Mutants of an 86-residue minibinder against bacterial peptidase S1

Target sequence: MLIQRKRQLSWNHLLLTFTLFSAVPVLAQPANFGTLTLGSNNASGSLNGATGGSTSLPAIVSNSDRHDKKCLGFADPKPDHLLVLQKPFSKLRLKVNSGDKETTIVIKGSDNSVRCGDNSNASNKGAILEDGDWQAGTYQVWVGSIEPGVRQNYRLVVQGN

Starting binder sequence: MKIKEELEVAEALFEKKGKKSVKIFDALFLSYLYADGEISEEELEKSDFSEEEILKKIEELKKKYEGPKEEFKKEMKKFYEEVKKR

All complexes were modelled, and the binding outcomes drawn from them are predictions rather than measurements.

(1) Carrying K2D/K17H/G37W, the binder was predicted to bind far more weakly than the starting design, which remained the incumbent. Binder Lys17, in helix 1, had rested against target Ile146 and formed a salt bridge with target Glu147, whereas the binder's loop residues Lys2 and Gly37 made little or no contact. Histidine, shorter and mostly neutral, would be unlikely to preserve that bridge, but the mutant could not be placed reliably and no single mutation could be blamed.

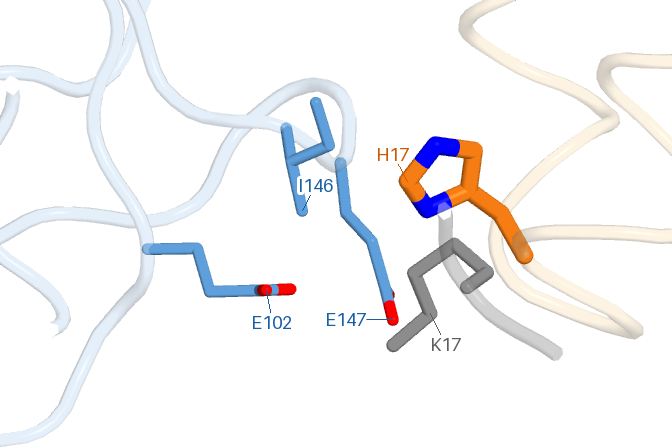
K17H, overlaid on the incumbent's pose, with the old side chain in gray, the new one in orange and target Glu102, Ile146 and Glu147 in blue. The close-ups each come from a single predicted structure, whose polar contacts are dashed; a bond that most other predictions lack is treated as absent in the text.

(2) With E6K present, the binder's hold was predicted to loosen. Binder Glu6, in helix 1, had only grazed target Asn63, and lysine found no stable partner. Binder Glu5 lost its hydrogen bond to Asn63, while binder Lys16 gained contact with target Leu72. The charge reversal may have unsettled the polar contacts around Asn63.

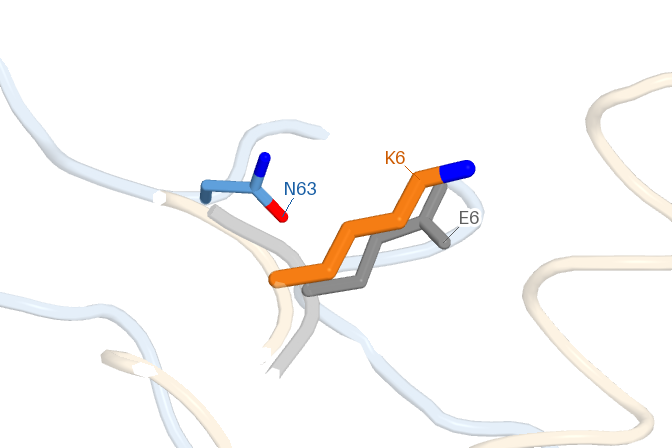
E6K beside target Asn63.

(3) The Y32A mutant was computed to bind much less tightly than the incumbent. Binder Tyr32, in helix 2, had covered target Pro58 and Ala59 and hydrogen-bonded to target Asn63. No dependable binding mode emerged with alanine, suggesting that, in this background, a methyl group left too little packing against the target's short helix.

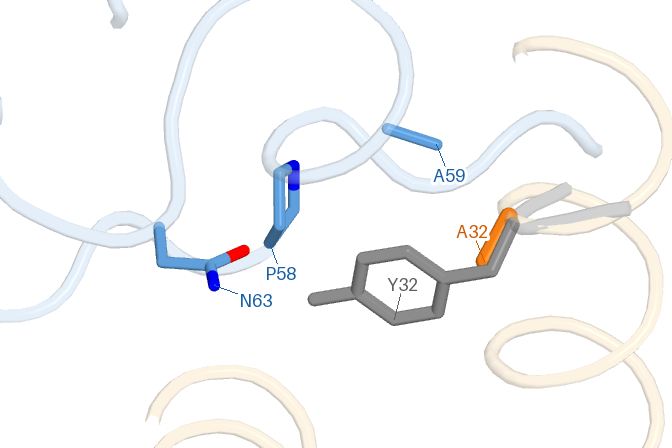
Y32A with target Pro58, Ala59 and Asn63.

(4) Carrying K23I/Y32F/L44F, the binder formed a far weaker predicted interaction than the incumbent. Phenylalanine kept the ring of binder Tyr32 but lacked the hydroxyl for bonding to target Asn63. Binder Lys23 had lain against target Pro148, and binder Leu44 had just brushed target Thr55. The mutant's position was uncertain, and the three effects could not be separated.

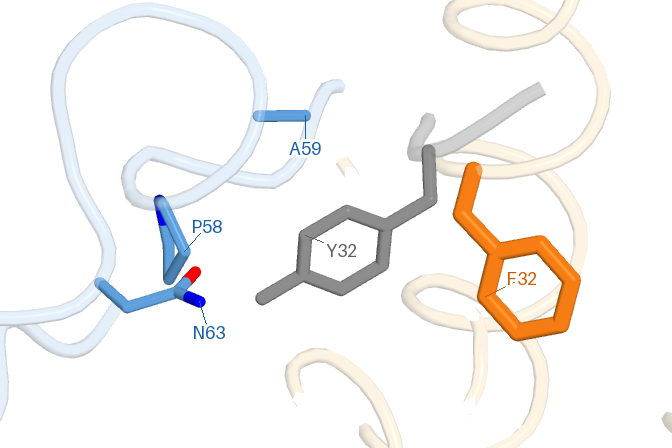
Y32F with target Pro58, Ala59 and Asn63.

(5) With K17N in place, the modelled hold on the target loosened. Binder Asn17 still touched target Ile146 and hydrogen-bonded to its backbone, but the salt bridge to target Glu147 disappeared. Binder Glu5 also lost its hydrogen bond to target Asn63, and binder Lys16 its packing against target Asp118. A short, neutral amide apparently did not replace lysine's reach and charge beside this acidic surface.

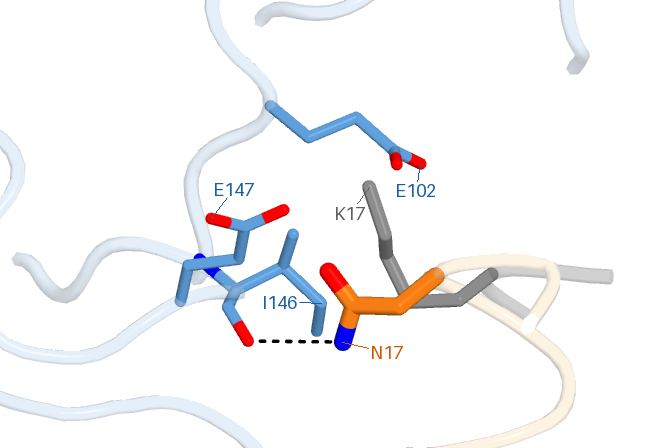
K17N with target Glu102, Ile146 and Glu147.

(6) The A12G/K16M/E41D mutant was predicted to bind far less tightly than the incumbent. Binder Lys16 had touched target Ile146, paired with target Asp118 and hydrogen-bonded to target Asn119, and methionine lacks the amino group behind those polar contacts. Glycine may also have destabilized helix 1, where binder Ala12 had skimmed target Lys70 and Leu72. Binder Glu41 had made no lasting contact. No reliable complex was obtained, and the cause remained unassigned.

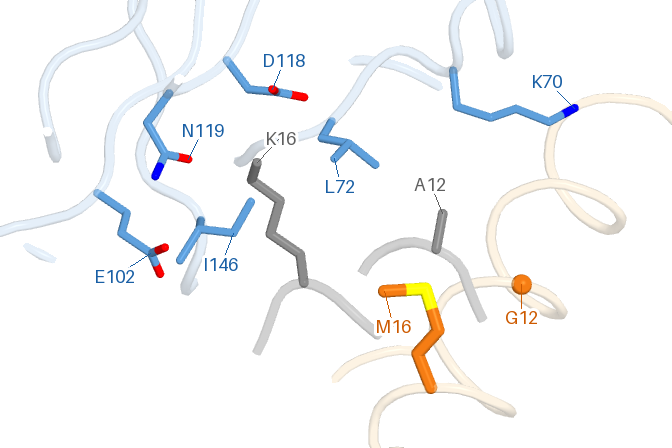
K16M and A12G, overlaid on the incumbent's pose, with target Lys70, Leu72, Glu102, Asp118, Asn119 and Ile146.

(7) Carrying A35L, the binder formed a far stronger predicted interaction and became the incumbent. Binder Ala35, in helix 2, had reached only target Ala59, whereas leucine also met target Thr55, Ile60 and Pro77. The larger aliphatic side chain probably filled a mostly nonpolar recess. Binder Glu6 took over from Glu5 in hydrogen-bonding to target Asn63, and binder Glu8 and Ala12 settled against target Lys70 and Leu72, respectively. Binder Tyr34 lost contact with Ile60.

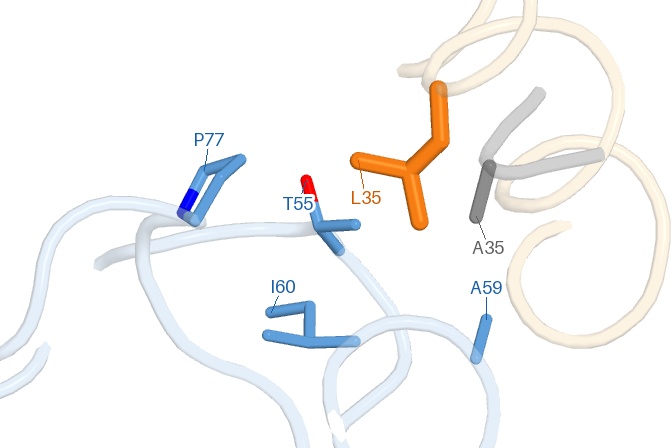
A35L, with the earlier binder overlaid on the mutant's pose, beside target Thr55, Ala59, Ile60 and Pro77.

(8) When K16H/K23V/K77V was added to the Leu35 incumbent, the hold was predicted to loosen sharply. Binder Lys16 had contacted target Leu72, Asp118, Asn119 and Ile146, and binder Lys23 had touched target Pro148; binder Lys77 had no consistent partner. Losing the Asp118 salt bridge was a plausible cause, as with methionine, but K16H was not tested alone and the mutant had no well-defined placement.

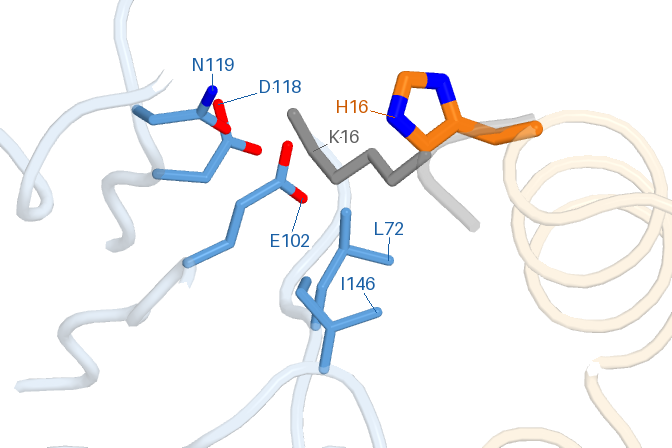
K16H, overlaid on the incumbent's pose, with target Leu72, Glu102, Asp118, Asn119 and Ile146.

(9) The V9I/L28Y/D48I mutant was computed to bind more tightly than the incumbent and replaced it. Binder Val9, in helix 1, had touched only target Pro58, while isoleucine extended to target Asn63, Lys70 and Leu72. Binder Tyr28 lay against target Phe74 as leucine had, and binder position 48 stayed off the interface. Elsewhere, binder Glu5 gained a backbone hydrogen bond to Asn63, Lys16 a salt bridge to target Glu102, and Lys17 contact with target Ile146, although binder Leu13 withdrew from Phe74 and Ile146. Fuller packing by Ile9 may have contributed, but was not isolated.

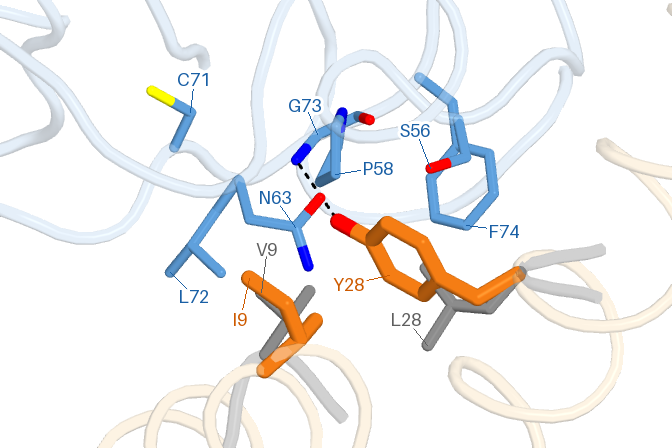
V9I and L28Y with target Ser56, Pro58, Asn63, Cys71, Leu72, Gly73 and Phe74.

(10) Carrying E6N/K17W/L35V, the binder was predicted to interact far more weakly than the incumbent. Binder Asn6 lost the hydrogen bond to target Asn63, and binder Val35 reached only target Ala59, as alanine had. Binder Trp17 lay against target Leu72, Thr104 and Ile146 but exchanged a salt bridge to target Glu102 for a hydrogen bond. Among other shifts, binder Lys16 lost its own bridge to Glu102 and binder Lys23 gained one to target Glu147. The new contacts evidently did not offset the combined losses.

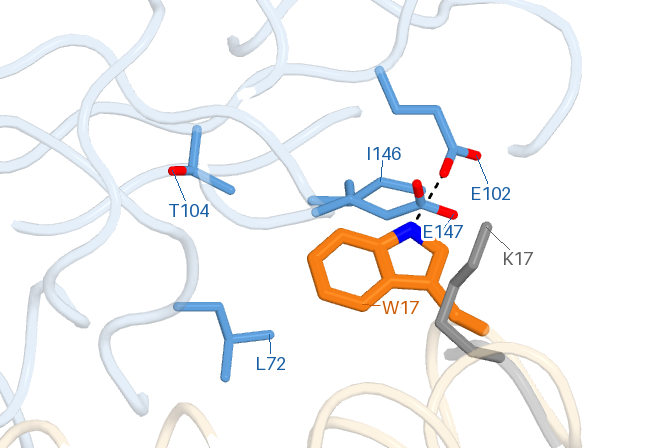
K17W with target Leu72, Glu102, Thr104, Ile146 and Glu147.

(11) With Y28L/Y32V/Y65P present, the predicted hold tightened, and this mutant became the incumbent. The restored binder Leu28 kept contact with target Phe74. Binder Tyr32, by then resting only on target Ala59, gave way to a valine that scarcely reached it, and binder Pro65 occupied a loop with no steady target contact. These contacts did not explain the gain, although Leu35 and Ile9 may have made a large residue at position 32 dispensable.

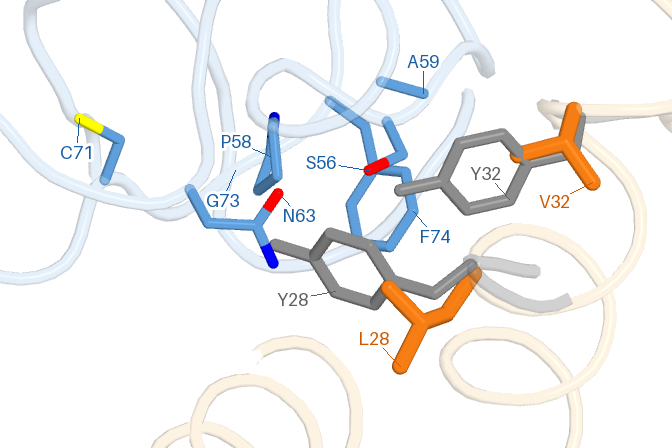
Y28L and Y32V with target Ser56, Pro58, Ala59, Asn63, Cys71, Gly73 and Phe74.

(12) The E6S/L28M/Y34F mutant was expected to bind much less tightly than the incumbent. Binder Glu6 had hydrogen-bonded to target Asn63, while binder Leu28 and Tyr34 had met target Phe74 and Pro77, respectively. Serine was probably too short to keep the bond, but no trustworthy complex emerged, and the other mutations may also have mattered.

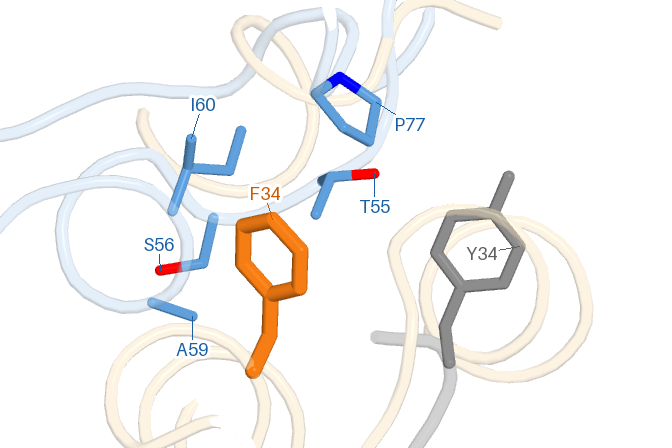
Y34F, overlaid on the incumbent's pose, with target Thr55, Ser56, Ala59, Ile60 and Pro77.

(13) Carrying E6A alone, the binder formed a far weaker computed interaction than the incumbent. Alanine removed the carboxylate that could bond to target Asn63, and the binder could no longer be positioned with confidence. This suggested that losing binder Glu6 could have sufficed to weaken the preceding mutant.

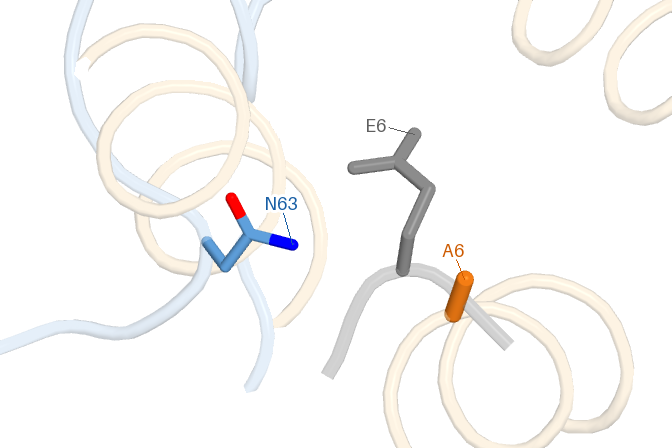
E6A, overlaid on the incumbent's pose, beside target Asn63.

(14) With E5L/E6A/L13V introduced, the modelled hold slackened greatly. Binder Glu5 and Glu6 had both engaged target Asn63, and binder Leu13 had nestled against target Leu72 and Ile146. The mutant's binding mode was unresolved. Because E6A alone was already very costly, little could be inferred about the other two mutations.

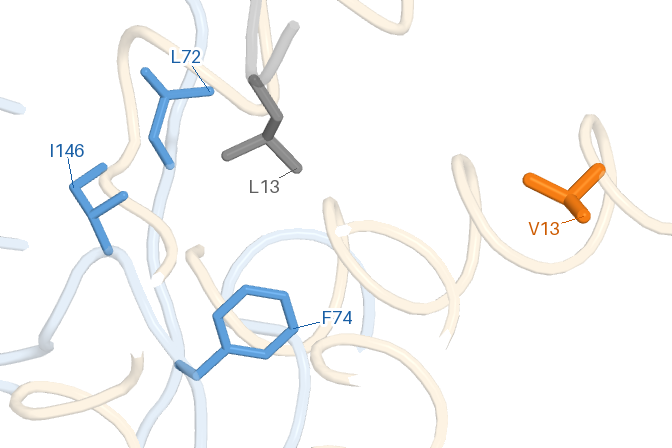
L13V, overlaid on the incumbent's pose, with target Leu72, Phe74 and Ile146.

(15) The E6D mutant was predicted to bind far less tightly than the incumbent. Binder Asp6 kept the negative charge but, being one methylene shorter, only brushed target Asn63 and lost the hydrogen bond. Binder Lys17 also lost contact with target Ile146. Charge alone therefore seemed insufficient without glutamate's reach.

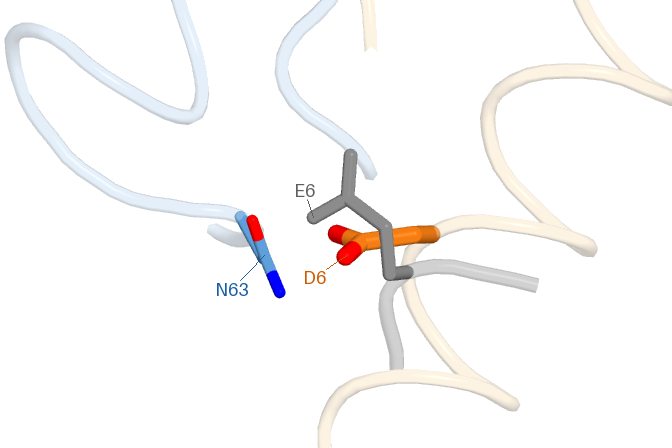
E6D beside target Asn63.

The best design was mutant 11, which differed from the start by V9I/Y32V/A35L/D48I/Y65P and was predicted to bind far more tightly, with a confidently modelled interface.

Final binder sequence: MKIKEELEIAEALFEKKGKKSVKIFDALFLSVLYLDGEISEEELEKSIFSEEEILKKIEELKKKPEGPKEEFKKEMKKFYEEVKKR

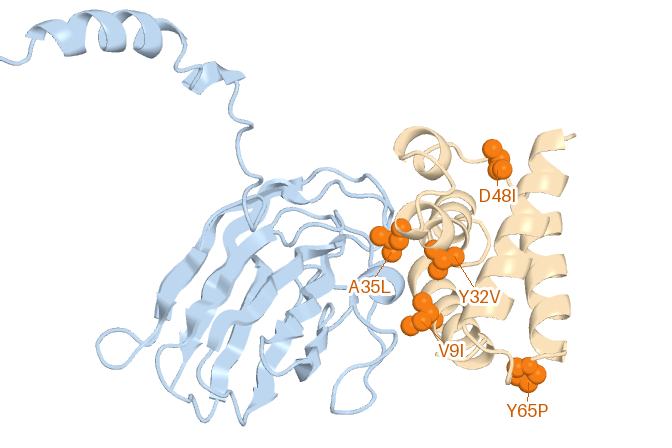
The final complex, with the target in pale blue, the binder in pale orange and side chains that differ from the start as orange spheres.

Overall, the predictions favored a nonpolar face on binder helices 1 and 2, flanked by long polar side chains. Single mutations gave the clearest support to leucine at binder position 35, against target Thr55, Ala59, Ile60 and Pro77; glutamate at 6, reaching target Asn63; and lysine at 17, beside target Glu147. Combined mutations were consistent with isoleucine at 9, between target Pro58 and Leu72, and lysine at 16, near target Asp118 and Asn119. In the final model, binder Ile24, Ala27 and Leu28 also covered target Phe74, and binder Ser31 hydrogen-bonded to the backbone of target Ser56. The predictions disfavored shortening binder Glu6 or reversing its charge, neutralizing Lys16 or Lys17, and placing a small residue at 35. At position 32, alanine was costly in the starting design, while valine was accommodated in a binder that already carried Leu35 and Ile9.